The target is a bacterial ArsR family transcriptional regulator: MNSFADHMAEHRRLKMLHVLLSSNGYTTNTHALNGMTARLGYPVEMDRTRTDVAWLAEQGLVAVEDVAGLQIVTLTERGQDAANGLAQVPGVARPRAGEV

The starting nanobody, numbered sequentially along its chain, is: QLQLVESGGGLVQAGGSLRLSCTASGSFLWYGWFRQGPGKEREFVAYINTLIGIRYYADSVKGRFTISRDNAKNTLYLQMNSLKSEDTAVYYCAANDSQSSEETDVWGKGTRVTVSS

Computed backbone of the complex, before any changes:
Amino acid sequence: MNSFADHMAEHRRLKMLHVLLSSNGYTTNTHALNGMTARLGYPVEMDRTRTDVAWLAEQGLVAVEDVAGLQIVTLTERGQDAANGLAQVPGVARPRAGEV
Amino acid sequence: QLQLVESGGGLVQAGGSLRLSCTASGSFLWYGWFRQGPGKEREFVAYINTLIGIRYYADSVKGRFTISRDNAKNTLYLQMNSLKSEDTAVYYCAANDSQSSEETDVWGKGTRVTVSS
């Protein structure tokens, strides 16, 4: 990992997992996820959020379901582990001690 | 053309302090410092967000280094205290706008910091 953009993507992805971890049922839709992550300091276009969600799903960190045209995103157990620093996933930043 | 120019590097004894500066010719959402020690890969040091002021530090420098920015001068700073020989590296200023899928990094040329024991 040698670029600033890659570094920011890792931290943005961790923040997205933290948003899900704090959501009821570890679940939210992609529009809410984008908005909550933006309010935490990581604003990106919806296309970037959709790409990050697809990438996280590919890594087994989230599950994605289309419900009536709305993309629903849920943390998996491995996603919860990554958010808490119990699993290391290349492409997702590690949380600092006490960060959850 | 956007440019980042670092300054403030030099030779310092362990336990000493240095302040690095980086002047930018434009505005970005994110500014950061990275460093590359002898024979090592470039590593993250710190970043700052211009939107809400988030600061983040690598574990190896937390508590010793402080990142800050002067918006009026468009200048990024890295205050480095309690320097160790492990901090010897070329320090790079970087900027990024992560809002767009077409984002690109901007890098300075680097400024050399040598910490003698």

All structures and binding effects here are computed predictions, not laboratory measurements.

Would the nanobody bind better or worse with p.Gln99Arg? Far better, the prediction says. Binder Gln99 rests against target Pro43 and shares a backbone hydrogen bond with target Glu45. Arg99 keeps only the proline contact, while binder Ile54 now reaches target Gly41. These shifts do not readily explain so large a gain. This design becomes the reference, the best so far, on which further substitutions are made.

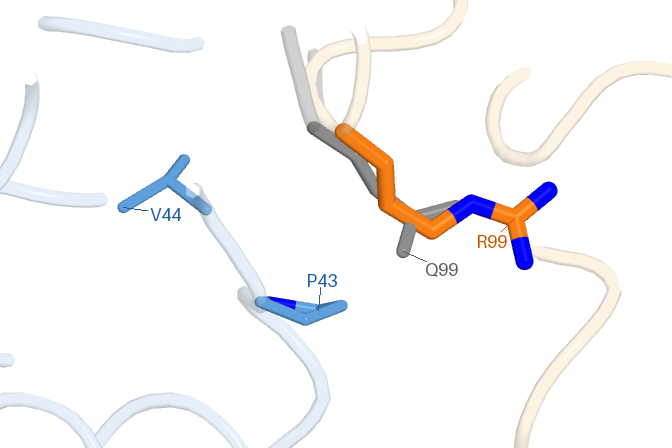
Binder p.Gln99Arg beside target Pro43 and Val44, with the old side chain gray, the new one orange and target residues blue. Each close-up shows one of several predicted models, with close polar atoms joined by dashes; the text counts only contacts that most of the models share.

Do p.Tyr47Asn, p.Leu51Ser and p.Glu103Tyr leave binding unchanged? No, predicted binding falls sharply. In the reference, binder Tyr47 lies against target Phe4, His7, Met8 and His11, binder Leu51 meets target Pro43, and binder Glu103 forms a salt bridge with target Arg48. The variant cannot be placed reliably, and no single substitution can be blamed.

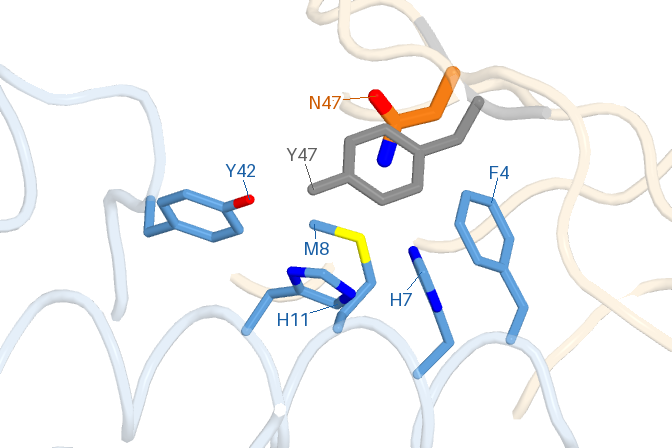
Binder p.Tyr47Asn with target Phe4, His7, Met8, His11 and Tyr42.

Would p.Trp30Leu hurt how this binder sticks? Yes, it is predicted to hurt badly. Binder Trp30 nestles against target Phe4, Met8 and Tyr42. Leucine keeps the first two but misses Tyr42, suggesting that it is too small to bridge the target's helix and loop.

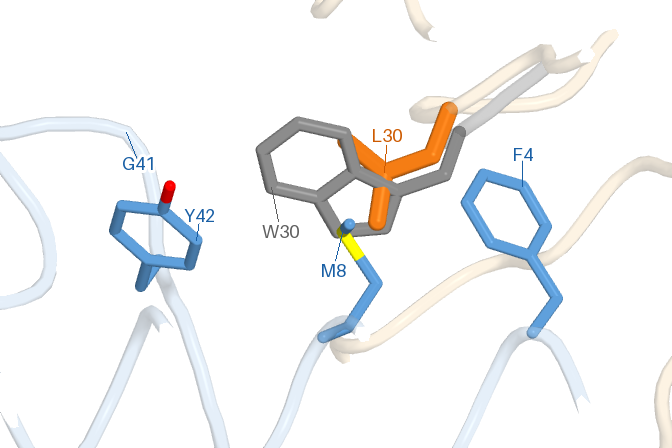
Binder p.Trp30Leu with target Phe4, Met8 and Tyr42.

Do p.Trp30Phe, p.Leu51Tyr and p.Ser100Tyr make a better binder? No, it is modelled to bind worse. Phe30 and Tyr51 keep their predecessors' partners, and Tyr100 settles against target Glu45. However, binder Tyr47 loses its hydrogen bond to target His11, and binder Ile54 leaves target Gly41 and Tyr42. Which substitution is responsible is unclear.

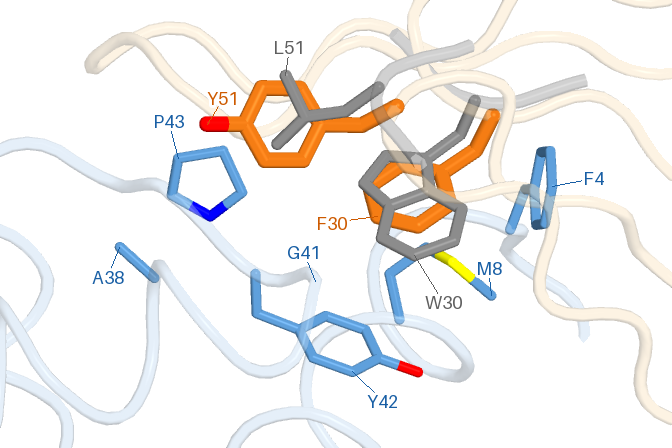
Binder p.Trp30Phe and p.Leu51Tyr with target Phe4, Met8, Tyr42 and Pro43.

Is the p.Ile52Thr variant tighter or looser than the reference? It is computed to be much looser. Binder Ile52 presses on target Gly41, whereas the smaller, more polar threonine only grazes that stretch. Binder Trp30 gains a hydrogen bond to the Gly41 backbone and binder Tyr47 loses its bond to target His11, so the cost may lie in how the neighbours resettle.

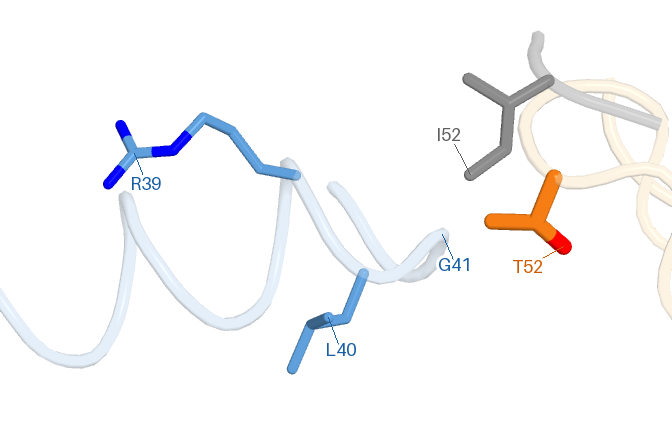
Binder p.Ile52Thr with target Arg39, Leu40 and Gly41.

Would you expect p.Trp30Tyr with p.Tyr31Gln to destabilise the complex? Yes, it is predicted to be less stable. Binder Tyr30 keeps tryptophan's partners and adds a hydrogen bond to the backbone of target Gly41, while binder position 31 only brushes target Phe4 either way. Binder Tyr47 again loses its bond to target His11, which may contribute.

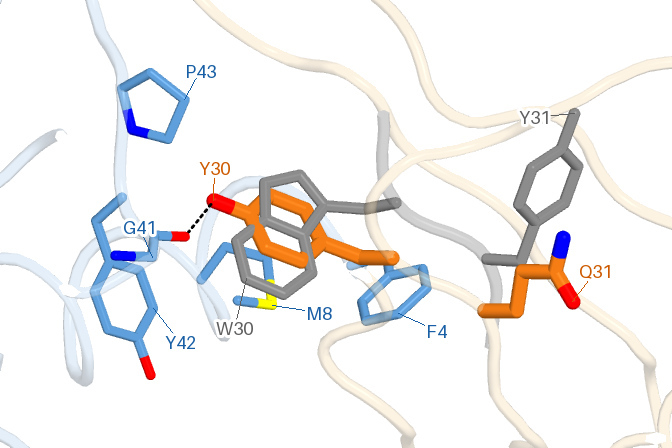
Binder p.Trp30Tyr and p.Tyr31Gln with target Phe4, Met8, Gly41 and Tyr42.

Would a design with p.Leu51Ile, p.Ile52Asp and p.Glu102Asp bind better or worse? Far worse in the prediction, with no dependable bound structure. In the reference, binder Leu51 and Ile52 cover target Pro43 and Gly41, and binder Glu102 has no regular partner. A charge against this loop could be costly, though its effect is not isolated.

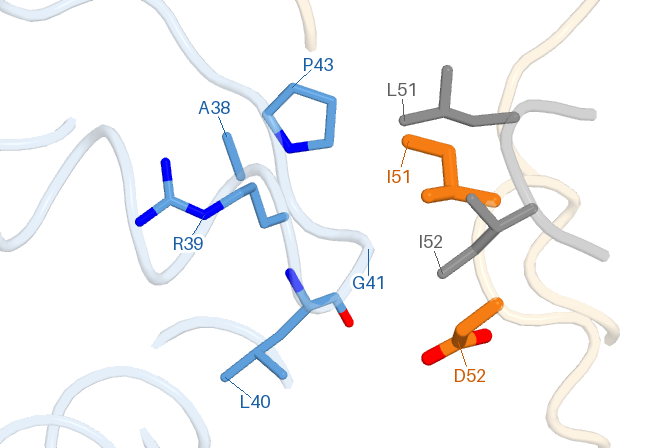
Binder p.Leu51Ile and p.Ile52Asp with target Leu40, Gly41 and Pro43.

Does pairing p.Trp30Phe with p.Ile52Thr leave binding unchanged? No, predicted binding goes up. Phe30 holds target Phe4, Met8 and Tyr42, although Thr52 only skims target Leu40 and Gly41. Binder Leu51 now reaches Gly41, and binder Tyr56 hydrogen-bonds to Tyr42. Since Thr52 fares poorly alongside Trp30, the smaller ring evidently suits this setting better. Both substitutions enter the reference.

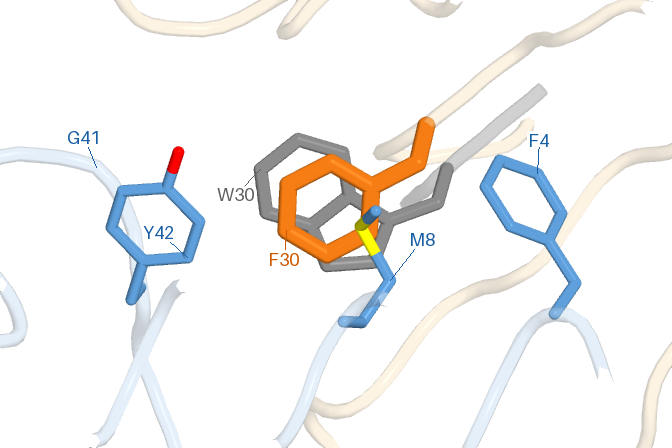
Binder p.Trp30Phe with target Phe4, Met8, Gly41 and Tyr42.

Would p.Leu29Tyr, p.Gly32Leu and p.Ile54Phe hurt binding? Yes, they are predicted to hurt severely, and no convincing complex emerges. In the reference, binder Leu29 sits on target Pro43, while binder Gly32 and Ile54 just reach target Phe4 and Arg96, respectively. All three substitutions add bulk, so crowding is plausible.

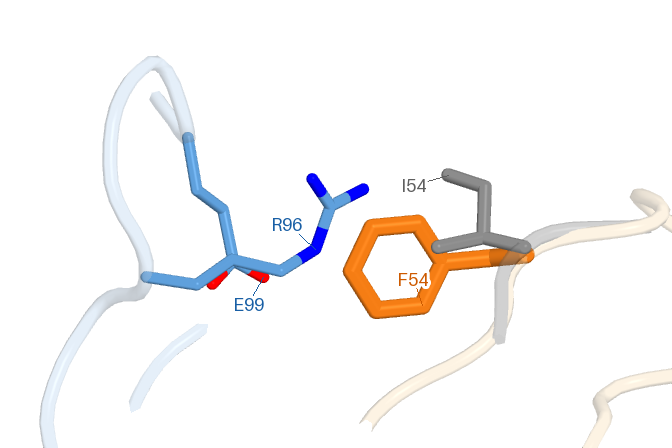
Binder p.Ile54Phe, laid onto the earlier design's pose, with target Arg96 and Glu99.

Is the p.Tyr56Met variant a better binder? No, it is modelled as far worse. Binder Tyr56 leans on target His11 and Arg96 and hydrogen-bonds to target Tyr42. Methionine trades all this for a contact with target Glu99, probably because a flexible chain cannot stand in for a ring and its hydroxyl.

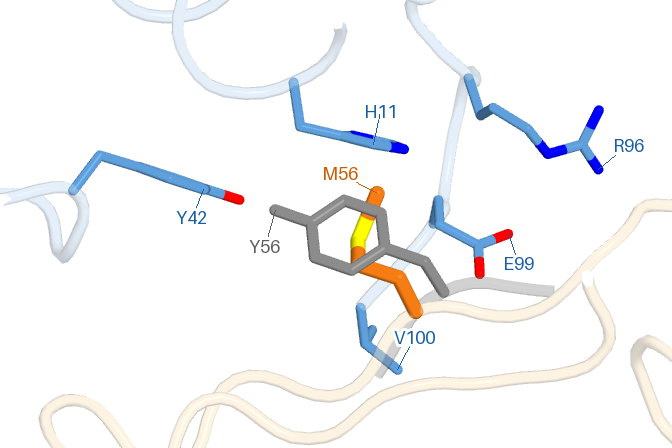
Binder p.Tyr56Met with target His11, Tyr42, Arg96 and Glu99.

Do p.Tyr31Leu, p.Tyr47Phe and p.Ile54Leu make binding tighter or looser? Neither; predicted affinity roughly matches the reference, which stays. Binder positions 31 and 54 remain marginal. Phe47 gives up hydrogen bonds to target His11 and Tyr42 but still covers target Phe4, His7, Met8 and His11, suggesting that the ring matters more than the hydroxyl.

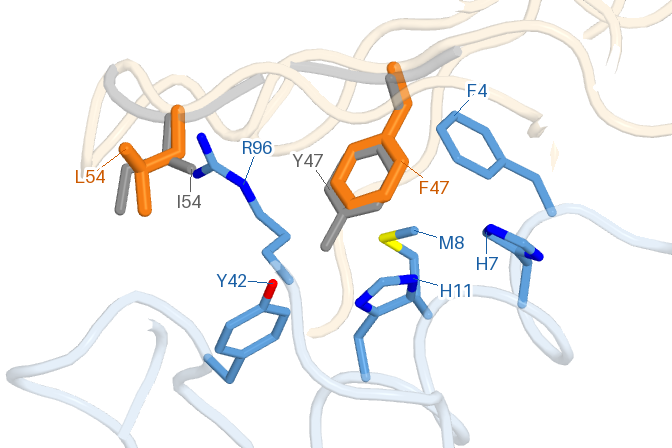
Binder p.Tyr47Phe and p.Ile54Leu with target Phe4, His7, His11, Tyr42 and Arg96.

Would you expect p.Phe30Tyr to destabilise the complex? Yes, computed stability drops. Tyr30 keeps target Phe4 and Met8 and bonds to the backbone of target Gly41, but loses contact with target Tyr42. A hydroxyl must shed water to enter an interface, and the new bond may not repay that cost.

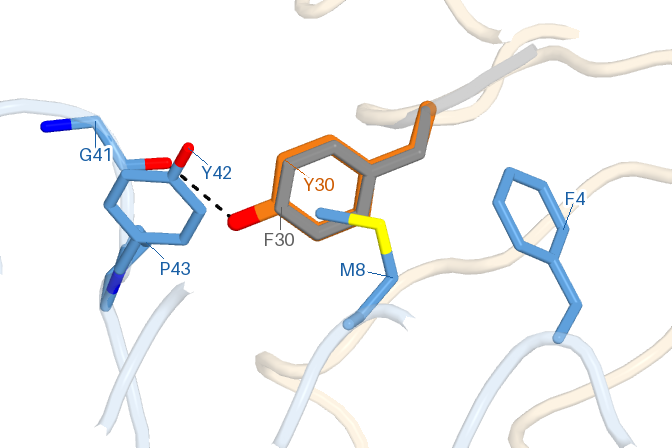
Binder p.Phe30Tyr with target Phe4, Met8, Gly41 and Tyr42.

Would p.Ile54Phe, p.Arg55Thr and p.Ser100Tyr give better or worse binding? Better, according to the prediction. Where Ile54 hardly reaches target Arg96, Phe54 lies against both it and target Glu99. Arg55 has no steady partner, but Thr55 makes a backbone hydrogen bond to Arg96, and binder Tyr56 now bonds to the backbone of target Arg94. Binder Tyr100 stays peripheral. A broad ring and less positive charge may suit this arginine-bearing loop, though the credit cannot be divided. All three join the reference.

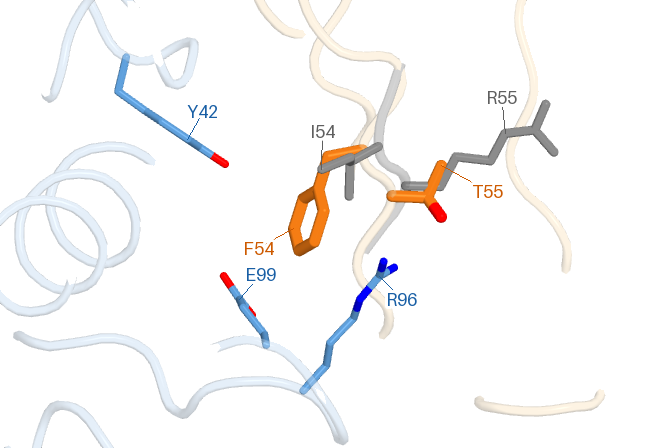
Binder p.Ile54Phe and p.Arg55Thr with target Tyr42, Arg96 and Glu99.

Do p.Phe30Ile and p.Ala94Trp leave binding unchanged? No, predicted binding drops steeply, and the binder's placement becomes uncertain. Binder Phe30 and Ala94 both touch target Phe4 in the reference. Removing one ring and inserting a larger one elsewhere probably spoils the space that receives it.

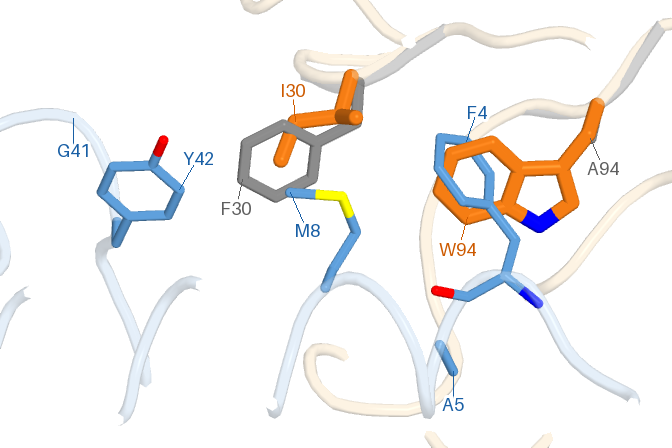
Binder p.Phe30Ile and p.Ala94Trp, laid onto the earlier design's pose, with target Phe4, Ala5, Met8 and Tyr42.

Would p.Phe30Gln, p.Phe54Ile and p.Ser98Pro hurt the binder's grip? Yes, the expected loss is large. Gln30 misses target Tyr42, and Ile54 gives up close contact with target Arg96 and Glu99. Pro98, like serine, only brushes target Pro43 and Val44. The missing rings are plausible causes, although proline could also constrain the binder's loop.

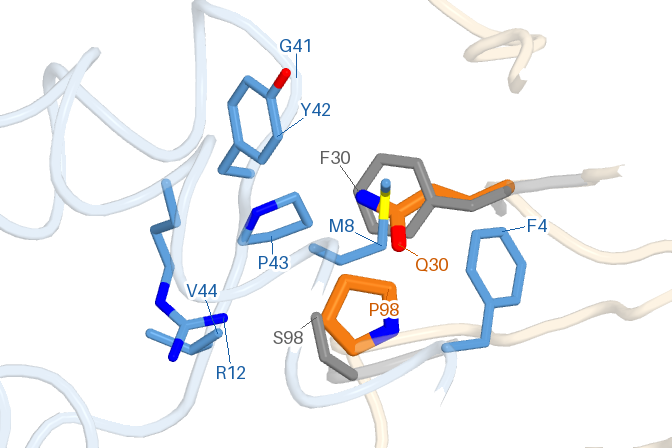
Binder p.Phe30Gln and p.Ser98Pro with target Phe4, Met8, Tyr42, Pro43 and Val44.

Is the p.Leu29Tyr variant tighter or looser? Much looser, as modelled. Tyrosine still meets target Pro43, but binder Phe54, Thr55 and Tyr56 lose interactions with target Arg96 and Arg94. The larger side chain may shift the binder enough to disturb another part of the interface.

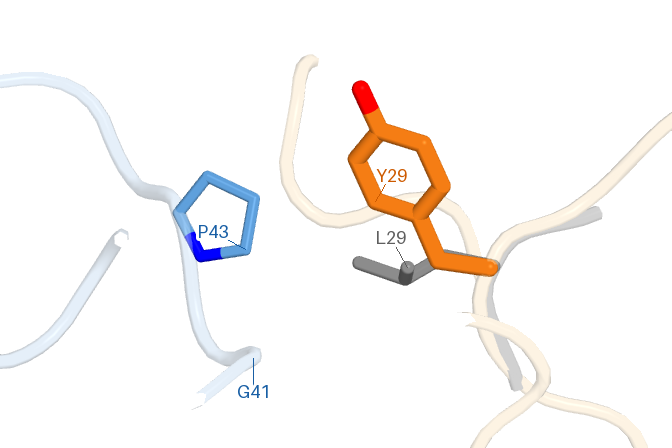
Binder p.Leu29Tyr with target Gly41 and Pro43.

Would you expect p.Tyr56Gln with p.Ala94Trp to destabilise the complex? Yes, strongly, and the prediction yields no trustworthy arrangement. The pair removes a ring that lies against target His11, Arg94 and Arg96 and adds bulk beside target Phe4. Either could be responsible.

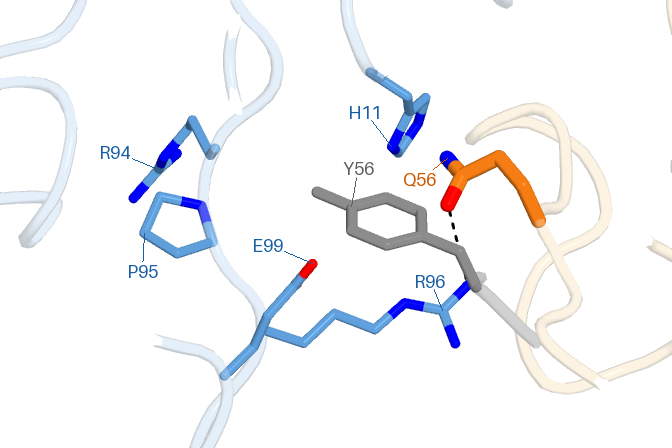
Binder p.Tyr56Gln with target His11, Arg94 and Arg96.

Would a design with p.Tyr31Met, p.Leu51Asp and p.Tyr56Asn bind better or worse? It is predicted to bind far worse. Binder position 31 stays marginal, but Asp51 lets go of target Gly41 and Pro43, and Asn56 of target His11, Arg94 and Arg96. These short polar side chains seem unable to replace the lost packing.

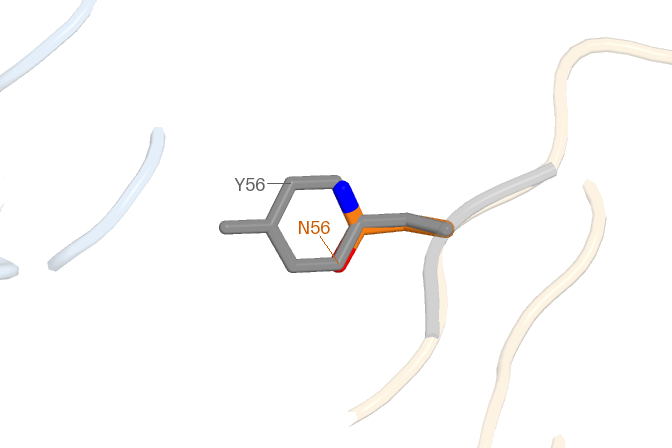
Binder p.Tyr56Asn, with the old binder laid onto the new pose and no target residue close enough to draw.

Do p.Phe30Trp, p.Phe54Tyr and p.Thr55Val make a better binder? No, computed binding is far worse. All three positions keep their partners, with added hydrogen bonds from Trp30 to the backbone of target Gly41 and from Tyr54 to target Arg96 and Glu99. Binder Tyr47 does lose target His7, but the contacts do not account for so large a drop.

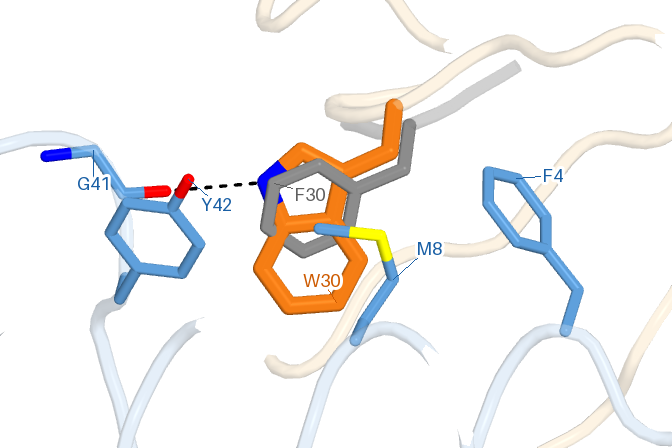
Binder p.Phe30Trp with target Phe4, Met8, Gly41 and Tyr42.

The best design overall carries p.Trp30Phe, p.Ile52Thr, p.Ile54Phe, p.Arg55Thr, p.Gln99Arg and p.Ser100Tyr. It is predicted to bind far better than the start, with a confidently modelled interface. Its sequence is: QLQLVESGGGLVQAGGSLRLSCTASGSFLFYGWFRQGPGKEREFVAYINTLTGFTYYADSVKGRFTISRDNAKNTLYLQMNSLKSEDTAVYYCAANDSRYSEETDVWGKGTRVTVSS

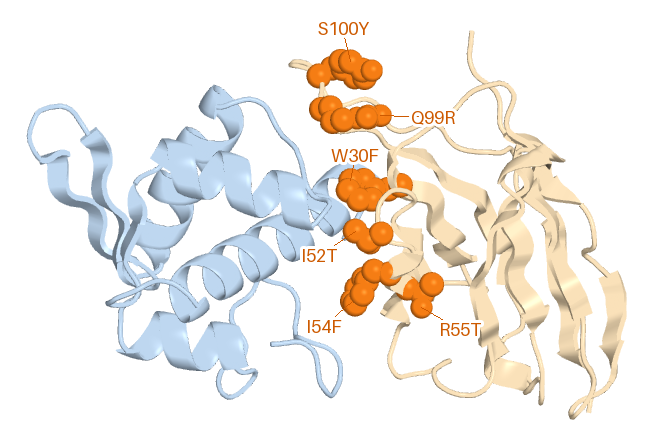
The whole final complex, with the target pale blue, the binder pale orange and side chains that differ from the start as orange spheres.

What does this target want from a binder? Against its helix bearing Phe4, His7, Met8 and His11, the predictions favor aromatic rings: phenylalanine at binder position 30, paired with Thr52, and tyrosine or possibly phenylalanine at 47. At the target loop from Gly41 to Pro43, they favor binder Leu29, Leu51 and Arg99. Around target Arg94 and Arg96, they favor binder Tyr56, with Phe54 and Thr55 supported only as a group with Tyr100.

The predictions argue against removing the rings at binder positions 30, 47 and 56, adding bulk at 29 or 94, and placing aspartate at 51 or 52, though the evidence for 47, 94 and the aspartates comes only from combined substitutions. They also favor fit over extra hydrogen bonds: every design in which binder position 30 gains a bond to target Gly41 ranks below its reference.